# Tracing side-chain changes in a minibinder for an SRPBCC protein

The target is an SRPBCC domain-containing protein from Cytophagales.

Target sequence: MKTTDDIEKRTLTITRTFDVPRALAWDAWTQPEHIAKWWGPKGMKVSIRKHDFREGGEWEYSMPMPNGQEFMSFGKYSRIVKPELIETSANFVPMTEGVTIVATFADKGDKTDFVFKVIHPTEAYCKQQEDMGFFNGWGSVFEGLSKYLLTLV

Starting binder sequence: SAEELRRLLEELSEEDRRGISAGFLSVYVQVYEGDELELSEEDREEIEREVEEMIEIVRRVLRR

Predicted structure:
Amino acid sequence: MKTTDDIEKRTLTITRTFDVPRALAWDAWTQPEHIAKWWGPKGMKVSIRKHDFREGGEWEYSMPMPNGQEFMSFGKYSRIVKPELIETSANFVPMTEGVTIVATFADKGDKTDFVFKVIHPTEAYCKQQEDMGFFNGWGSVFEGLSKYLLTLV
Amino acid sequence: SAEELRRLLEELSEEDRRGISAGFLSVYVQVYEGDELELSEEDREEIEREVEEMIEIVRRVLRR
């Protein structure tokens, strides 16, 4: 059974350098008042329904639409190494489901090297996510996070 | 435009629609609810650029 090669074939990775200290980037990913500001779609409020930030804890964010429909993000934290690593299951209904997110934060003084890995359940799903704009969509999200972080310094 | 992207999204199979990256949530919301959102000028411009990126992606997928 192959575990490392199999995981790598179904993982998409984004890297960024944020122009803020690691503690601030970590806070933006872990504190609900920050998450509510950058996680959701532009122009919409994010409701933090669950945010139990510990290994085994659940998180659940709701983005209600004006028409009454609701986008949901939710998962369970599987590994936390403060202040450098968060691993969590993740679902973004009705879009992306059944993935694992691994976010890492490396200290570079007044900057942070951020790595965002998304492990998919299959190689086929991973390929589909890439073809359907994984790098474009998440890239834009992290440009927004970068701008948000700069408002905190 | 968001109207053009909506039409293209409706041409995708259900399987392909489930493959849309969650990173595009703002674009998806704009396509279906954009008239009801209050956006800053900067956010509107960013979403417009993202809509054009998504149009190109969906067109590429539909040609396959």

All structures and outcomes here are computer predictions, not laboratory measurements.

## Trial 1

The binder's E33, in helix 3, lies against the target's M65, P66 and N67 and hydrogen-bonds to N67, while its E36 rests on P66. What do E33D and E36A do together?

The pair is predicted to be neutral, so the starting design remains the incumbent. D33 leaves P66 but keeps M65 and hydrogen-bonds to the N67 backbone, and A36 still reaches P66. Neither glutamate's full length seems necessary.

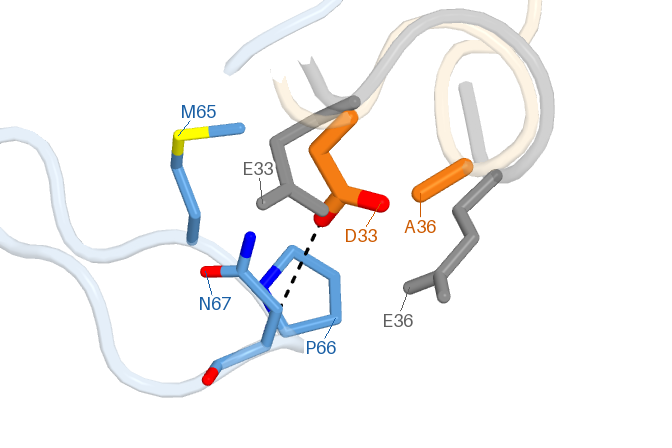
E33D and E36A beside the target's M65, P66 and N67, with old side chains gray, new ones orange and target residues blue. The close-ups each come from a single predicted structure, whose polar contacts are dashed; the text follows the consensus of the predictions, so the two can differ.

## Trial 2

In helix 3, Y28 sits against the target's F71 and M95, and E33 against M65, P66 and N67. How does the binder fare with Y28L and E33F?

The modelled interaction gets stronger, and this variant becomes the incumbent. L28 retains only M95, while F33 keeps the same neighbors without the hydrogen bond. A ring may suit the nonpolar methionine and proline better than a carboxylate does. However, the binder's D16, R18 and I20 also gain hydrogen bonds, and neither substitution can be credited alone.

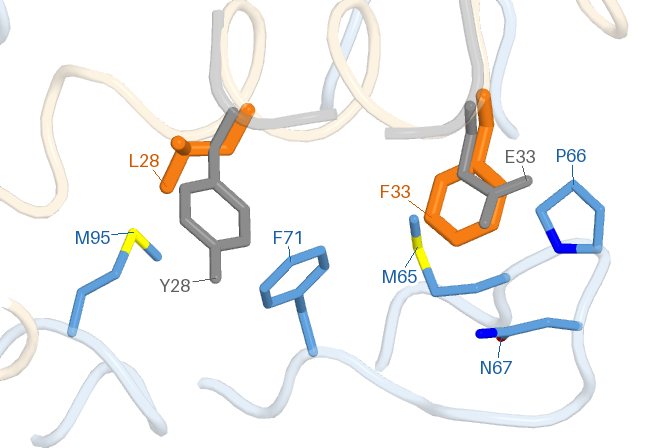
Y28L and E33F with the target's M65, P66, N67, F71 and M95.

## Trial 3

S26, in helix 3, touches the target's P41, and F33 covers M65, P66 and N67. What follows from S26M with F33Y?

The combination is predicted to be harmful. M26 adds the target's G40, and Y33 trades N67 for M44 and P64. Elsewhere, the binder's E46 and I47 lose interactions with the target's K42, suggesting that the added bulk shifts the fit. Either substitution could be responsible.

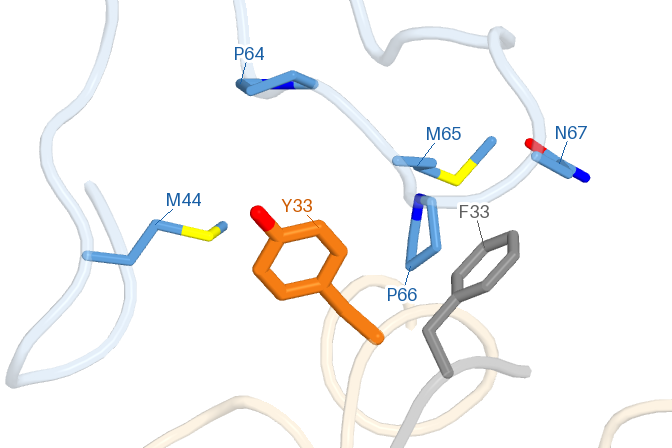
F33Y among the target's M44, P64, M65, P66 and N67.

## Trial 4

The incumbent still has serine at position 26, next to the target's P41. What is the effect of S26F alone?

It is inferior by the score, even though F26 reaches the target's W39, G40, P41, M63 and V141. The binder's L25 loses W39 and its I47 loses K42, so the ring may make room at its neighbors' expense. With both methionine and phenylalanine appearing in setbacks, this site seems to prefer a small residue.

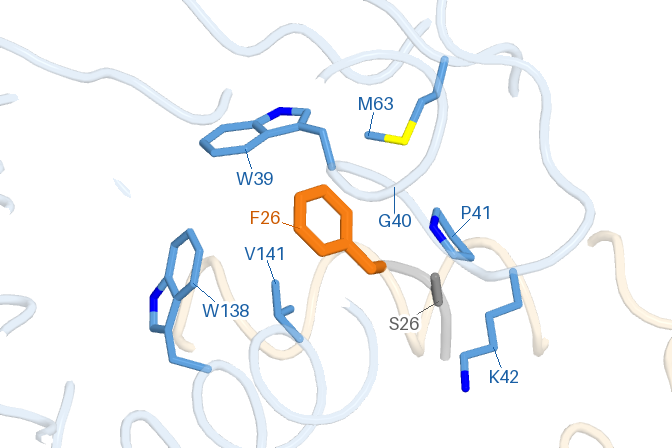
S26F near the target's W39, G40, P41, M63 and V141.

## Trial 5

V29, in helix 3, contacts the target's P41, M44, M65 and F71, and F33 lies a turn away on M65, P66 and N67. What happens with V29S and F33G?

The change is predicted to be harmless, and the incumbent stays. S29 keeps P41 and M65, while G33 only grazes M65 and P66. A new backbone hydrogen bond from the binder's Y32 to the target's N67 may compensate. The ring at position 33 appears dispensable, at least in this pairing.

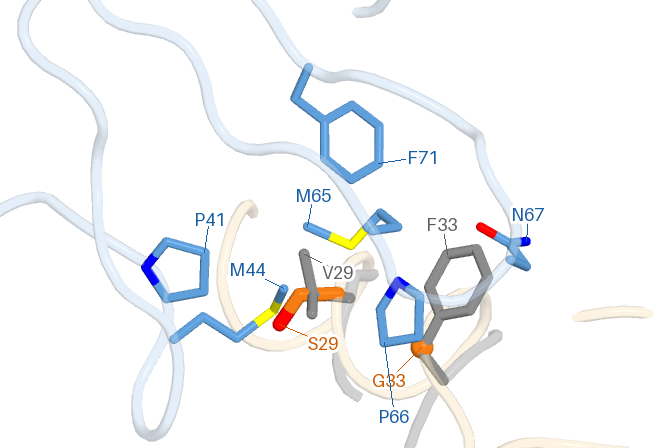
V29S and F33G facing the target's P41, M44, M65, P66, N67 and F71.

## Trial 6

G23, in the loop before helix 3, makes faint contact with the target's G137, W138 and V141. How does G23E affect the design?

It is predicted to be strongly deleterious. E23 presses against those same residues, and the binder's D16, R18 and I20 lose their hydrogen bonds to the target. Glycine probably allows a close approach or a loop shape that a side chain disrupts, and this nonpolar patch offers little to offset a charge.

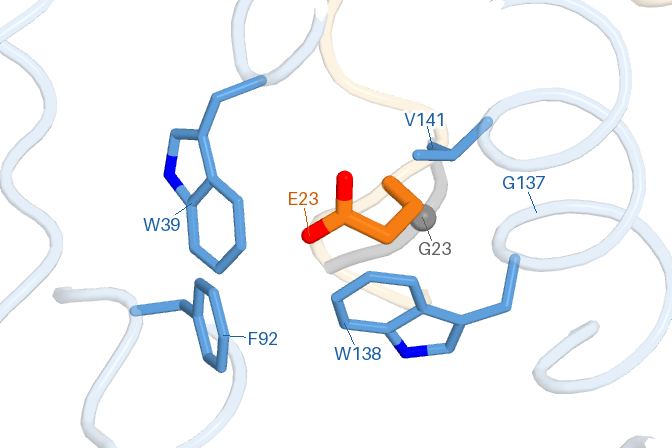
G23E beside the target's G137, W138 and V141.

## Trial 7

The loop residue S21 brushes a patch including the target's G133, F134 and W138, while E46, in helix 4, forms a salt bridge with K42. What comes of S21T and E46R?

The pair is predicted to be neutral and is not kept. T21 settles on G133 and F134 and hydrogen-bonds to W138, whereas R46 has only slight contact with K42 and S140. A gain may cancel a loss, or this salt bridge may simply matter little.

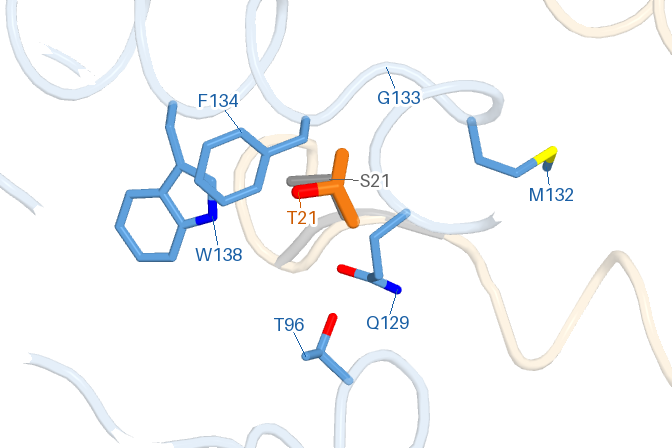
S21T near the target's G133, F134 and W138.

## Trial 8

F24, in the loop before helix 3, lies across the target's G133, N136 and G137. What does F24S do?

It is predicted to be beneficial and joins the incumbent. S24 only skims G133 and G137, but the binder's S21 now meets the target's F134, and its E50 regains a salt bridge with K42. Removing the ring may let the loop sit more comfortably against the target's helix. The hydrogen bonds from D16, R18 and I20 disappear here too, so their loss is unlikely to explain the G23E result by itself.

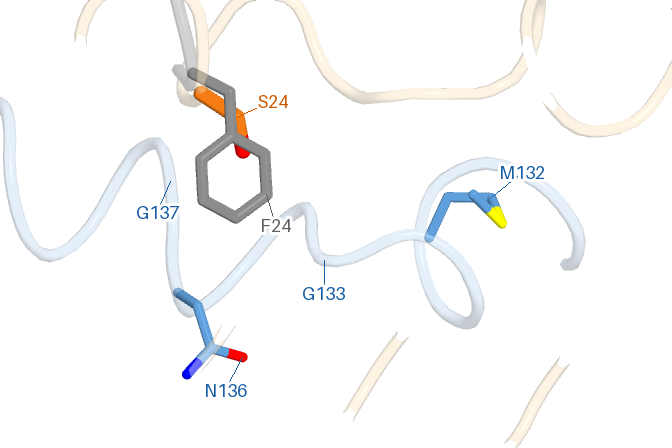
F24S opposite the target's M132, G133, N136 and G137.

## Trial 9

In helix 2, E15 makes a backbone hydrogen bond to the target's Q128, and D16 lightly touches Q128 and M132. How do E15V and D16L turn out?

The modelled interaction gets much weaker, and no reliable bound arrangement emerges. There are therefore no new contacts to interpret. Both substitutions replace a charge with a hydrophobic group, and valine is a poorer helix former, so a disturbed helix 2 is one possibility.

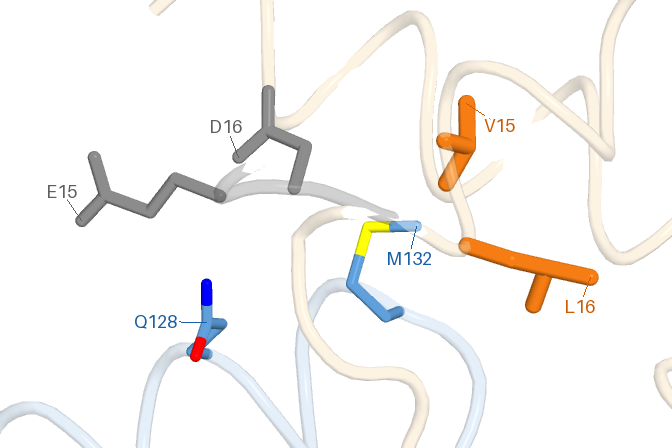
E15V and D16L laid onto the incumbent's pose, by the target's Q128 and M132.

## Trial 10

On helix 3, L25 rests against the target's P41 and F71, and V29 against P41, M44 and M65. What is the result of L25D with V29T?

The variant is inferior by the score. D25 touches G40, P41, F71 and M95, while T29 swaps the two methionines for F71. Since serine was tolerated at position 29, the likelier cause is the aspartate's charge amid nonpolar groups, though the pair does not isolate it.

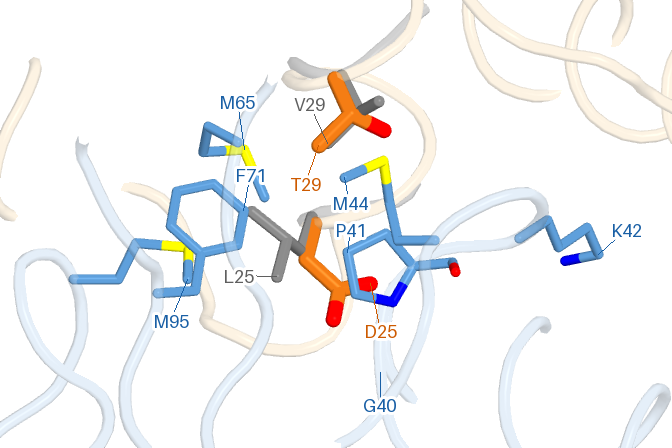
L25D and V29T with the target's G40, P41, M44, M65, F71 and M95.

## Trial 11

E36, in helix 3, touches the target's P66, and L39, in the following loop, leans on K42. What do E36R and L39D bring?

They are predicted to be very harmful, leaving the binder without a dependable placement. Alanine was tolerated at position 36, so losing that glutamate is an unlikely explanation. The arginine may be unwelcome, or leucine's packing against the lysine's hydrocarbon stem may matter more than an opposite charge nearby.

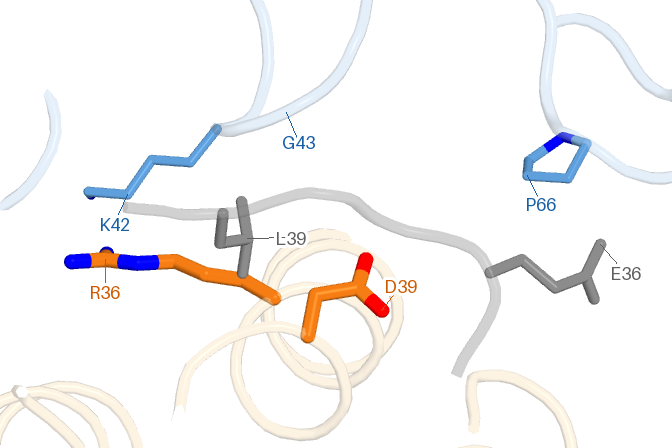
E36R and L39D laid onto the incumbent's pose, near the target's K42, G43 and P66.

## Trial 12

G23 sits lightly against the target's G137, W138 and V141, and L37, in the loop after helix 3, contacts M44. How does the design respond to G23A and L37G?

The modelled interaction becomes far weaker. A23 presses on G137 and W138, G37 gives up M44, and the binder's S21 loses both F134 and its hydrogen bond to W138. As with G23E, a side chain at position 23 may displace the loop, although losing the leucine could also contribute.

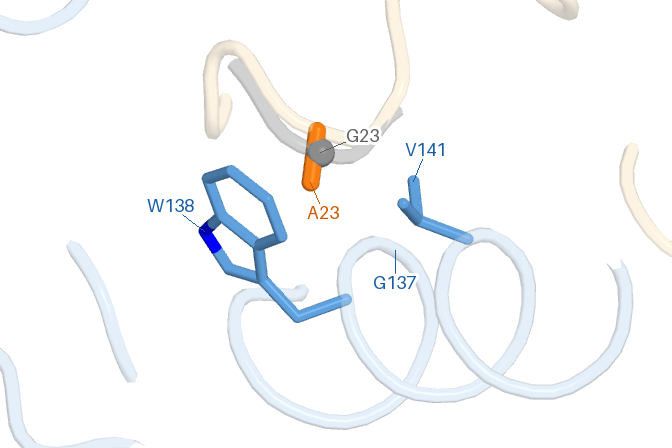
G23A against the target's G137, W138 and V141.

## Trial 13

E15 hydrogen-bonds through its backbone to the target's Q128, while E50, in helix 4, touches S140 and forms a salt bridge with K42. What happens with E15Q and E50K?

The pair is predicted to be severely deleterious, and the model finds no convincing complex. Lysine at position 50 could repel the target's K42. Glutamine can make the same backbone bond as glutamate, but both variants that replace E15 lose a reliable pose, so E15Q remains a suspect too.

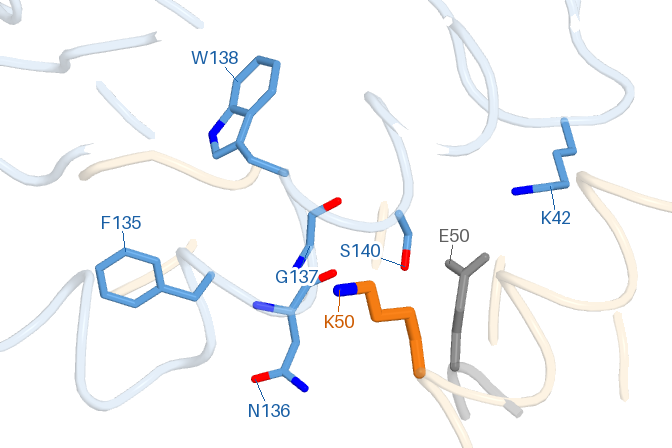
E50K laid onto the incumbent's pose, near the target's K42, N136 and S140.

## Trial 14

Q30, in helix 3, has no consistent contact with the target, and E50 still meets K42 and S140. What is the effect of Q30Y and E50D?

The pair is predicted to be helpful and gives a new incumbent. Y30 likewise makes no lasting contact, while D50 gives up the salt bridge and hydrogen-bonds to S140. The shorter acid may fit that serine well while staying compatible with the nearby lysine. An indirect benefit from the tyrosine cannot be excluded.

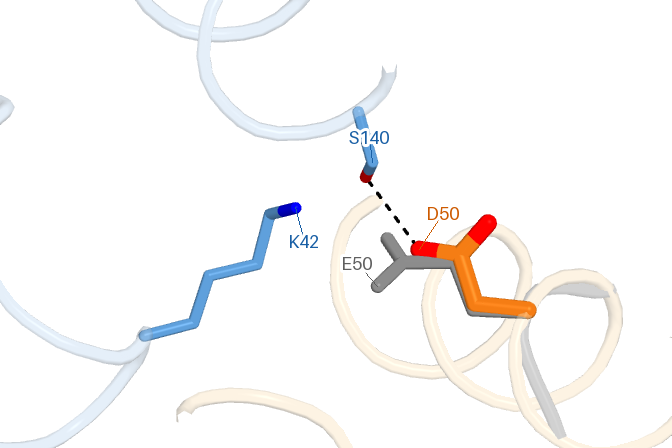
E50D with the target's K42 and S140.

## Trial 15

The loop residue L12 grazes the target's M132, and I20, in the loop after helix 2, nestles against M95 and M132. How do L12E and I20A fare?

The variant is far inferior by the score. E12 has no stable target contact, and A20 only brushes M95, T96 and M132. The binder's I57 and V61 also lose M132. New hydrogen bonds from G19, S21 and S24 apparently cannot make up for the lost hydrophobic cluster around that methionine.

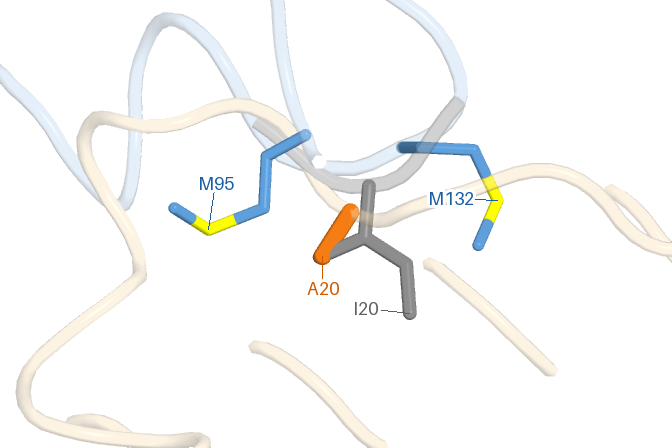
I20A beside the target's M95 and M132.

## Trial 16

The loop residue A22 touches the target's F92 and makes a backbone hydrogen bond to T96, while L39 leans on K42. What follows from A22G and L39A?

The modelled interaction gets weaker, so the incumbent stands. G22 keeps the T96 bond but loses F92, and A39 scarcely reaches K42. The binder's S26 also loses its bond to the K42 backbone, and its E42 loses a salt bridge with K147. Either trimmed side chain may have helped seat the binder.

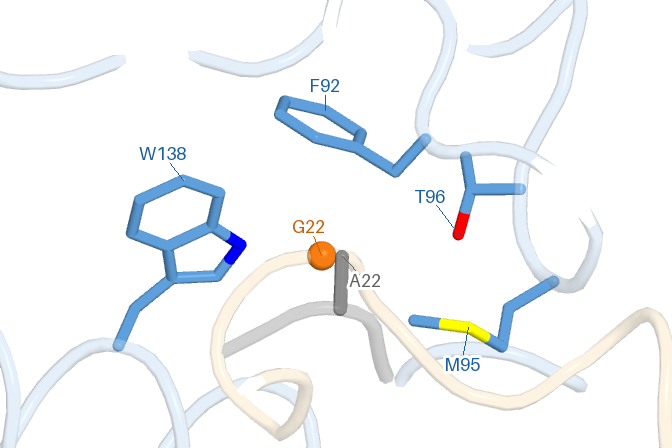
A22G near the target's F92, M95, T96 and W138.

## What the target wants from a binder

The best design comes from trial 14 and carries F24S, Y28L, Q30Y, E33F and E50D. It is predicted to bind far better than the starting design, with a confidently modelled interface.

Final binder sequence: SAEELRRLLEELSEEDRRGISAGSLSVLVYVYFGDELELSEEDREEIERDVEEMIEIVRRVLRR

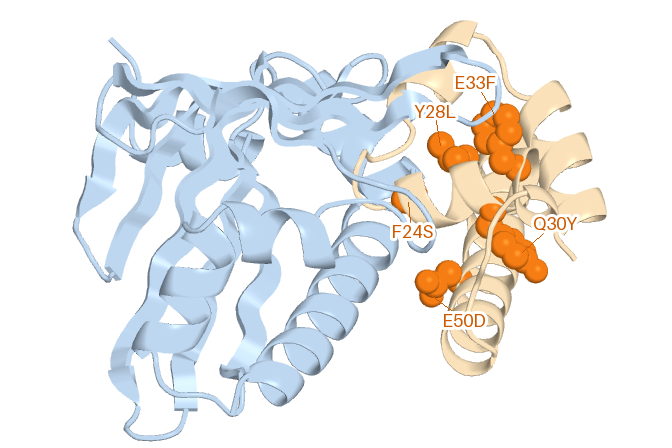
The final complex, with the target pale blue, the binder pale orange and side chains that differ from the start as orange spheres.

In the binder's loop before helix 3, the predictions favor a compact fit: glycine at 23 and serine rather than phenylalanine at 24. Alanine at 22 meets the target's F92, and a small hydroxyl side chain at 21 bonds to W138. Next door, S26 is preferred over bulkier residues.

They also favor nonpolar packing, with the binder's I20, I57 and V61 around the target's M132, L25 on P41, F71 and M95, L37 on M44, and L39 along K42. Much of this evidence comes from paired substitutions, and I57 and V61 were never varied. Positions 29 and 33 appear more forgiving.

Among the binder's polar residues, the predictions favor an acid at 50 near the target's S140 and K42, and retaining E15 and D16 near Q128. They weigh against any side chain at 23, bulk at 24 or 26 and, less certainly, a negative charge at 25 or 39 or a positive one at 36 or 50. Extra contacts alone are a poor guide to predicted binding on this target.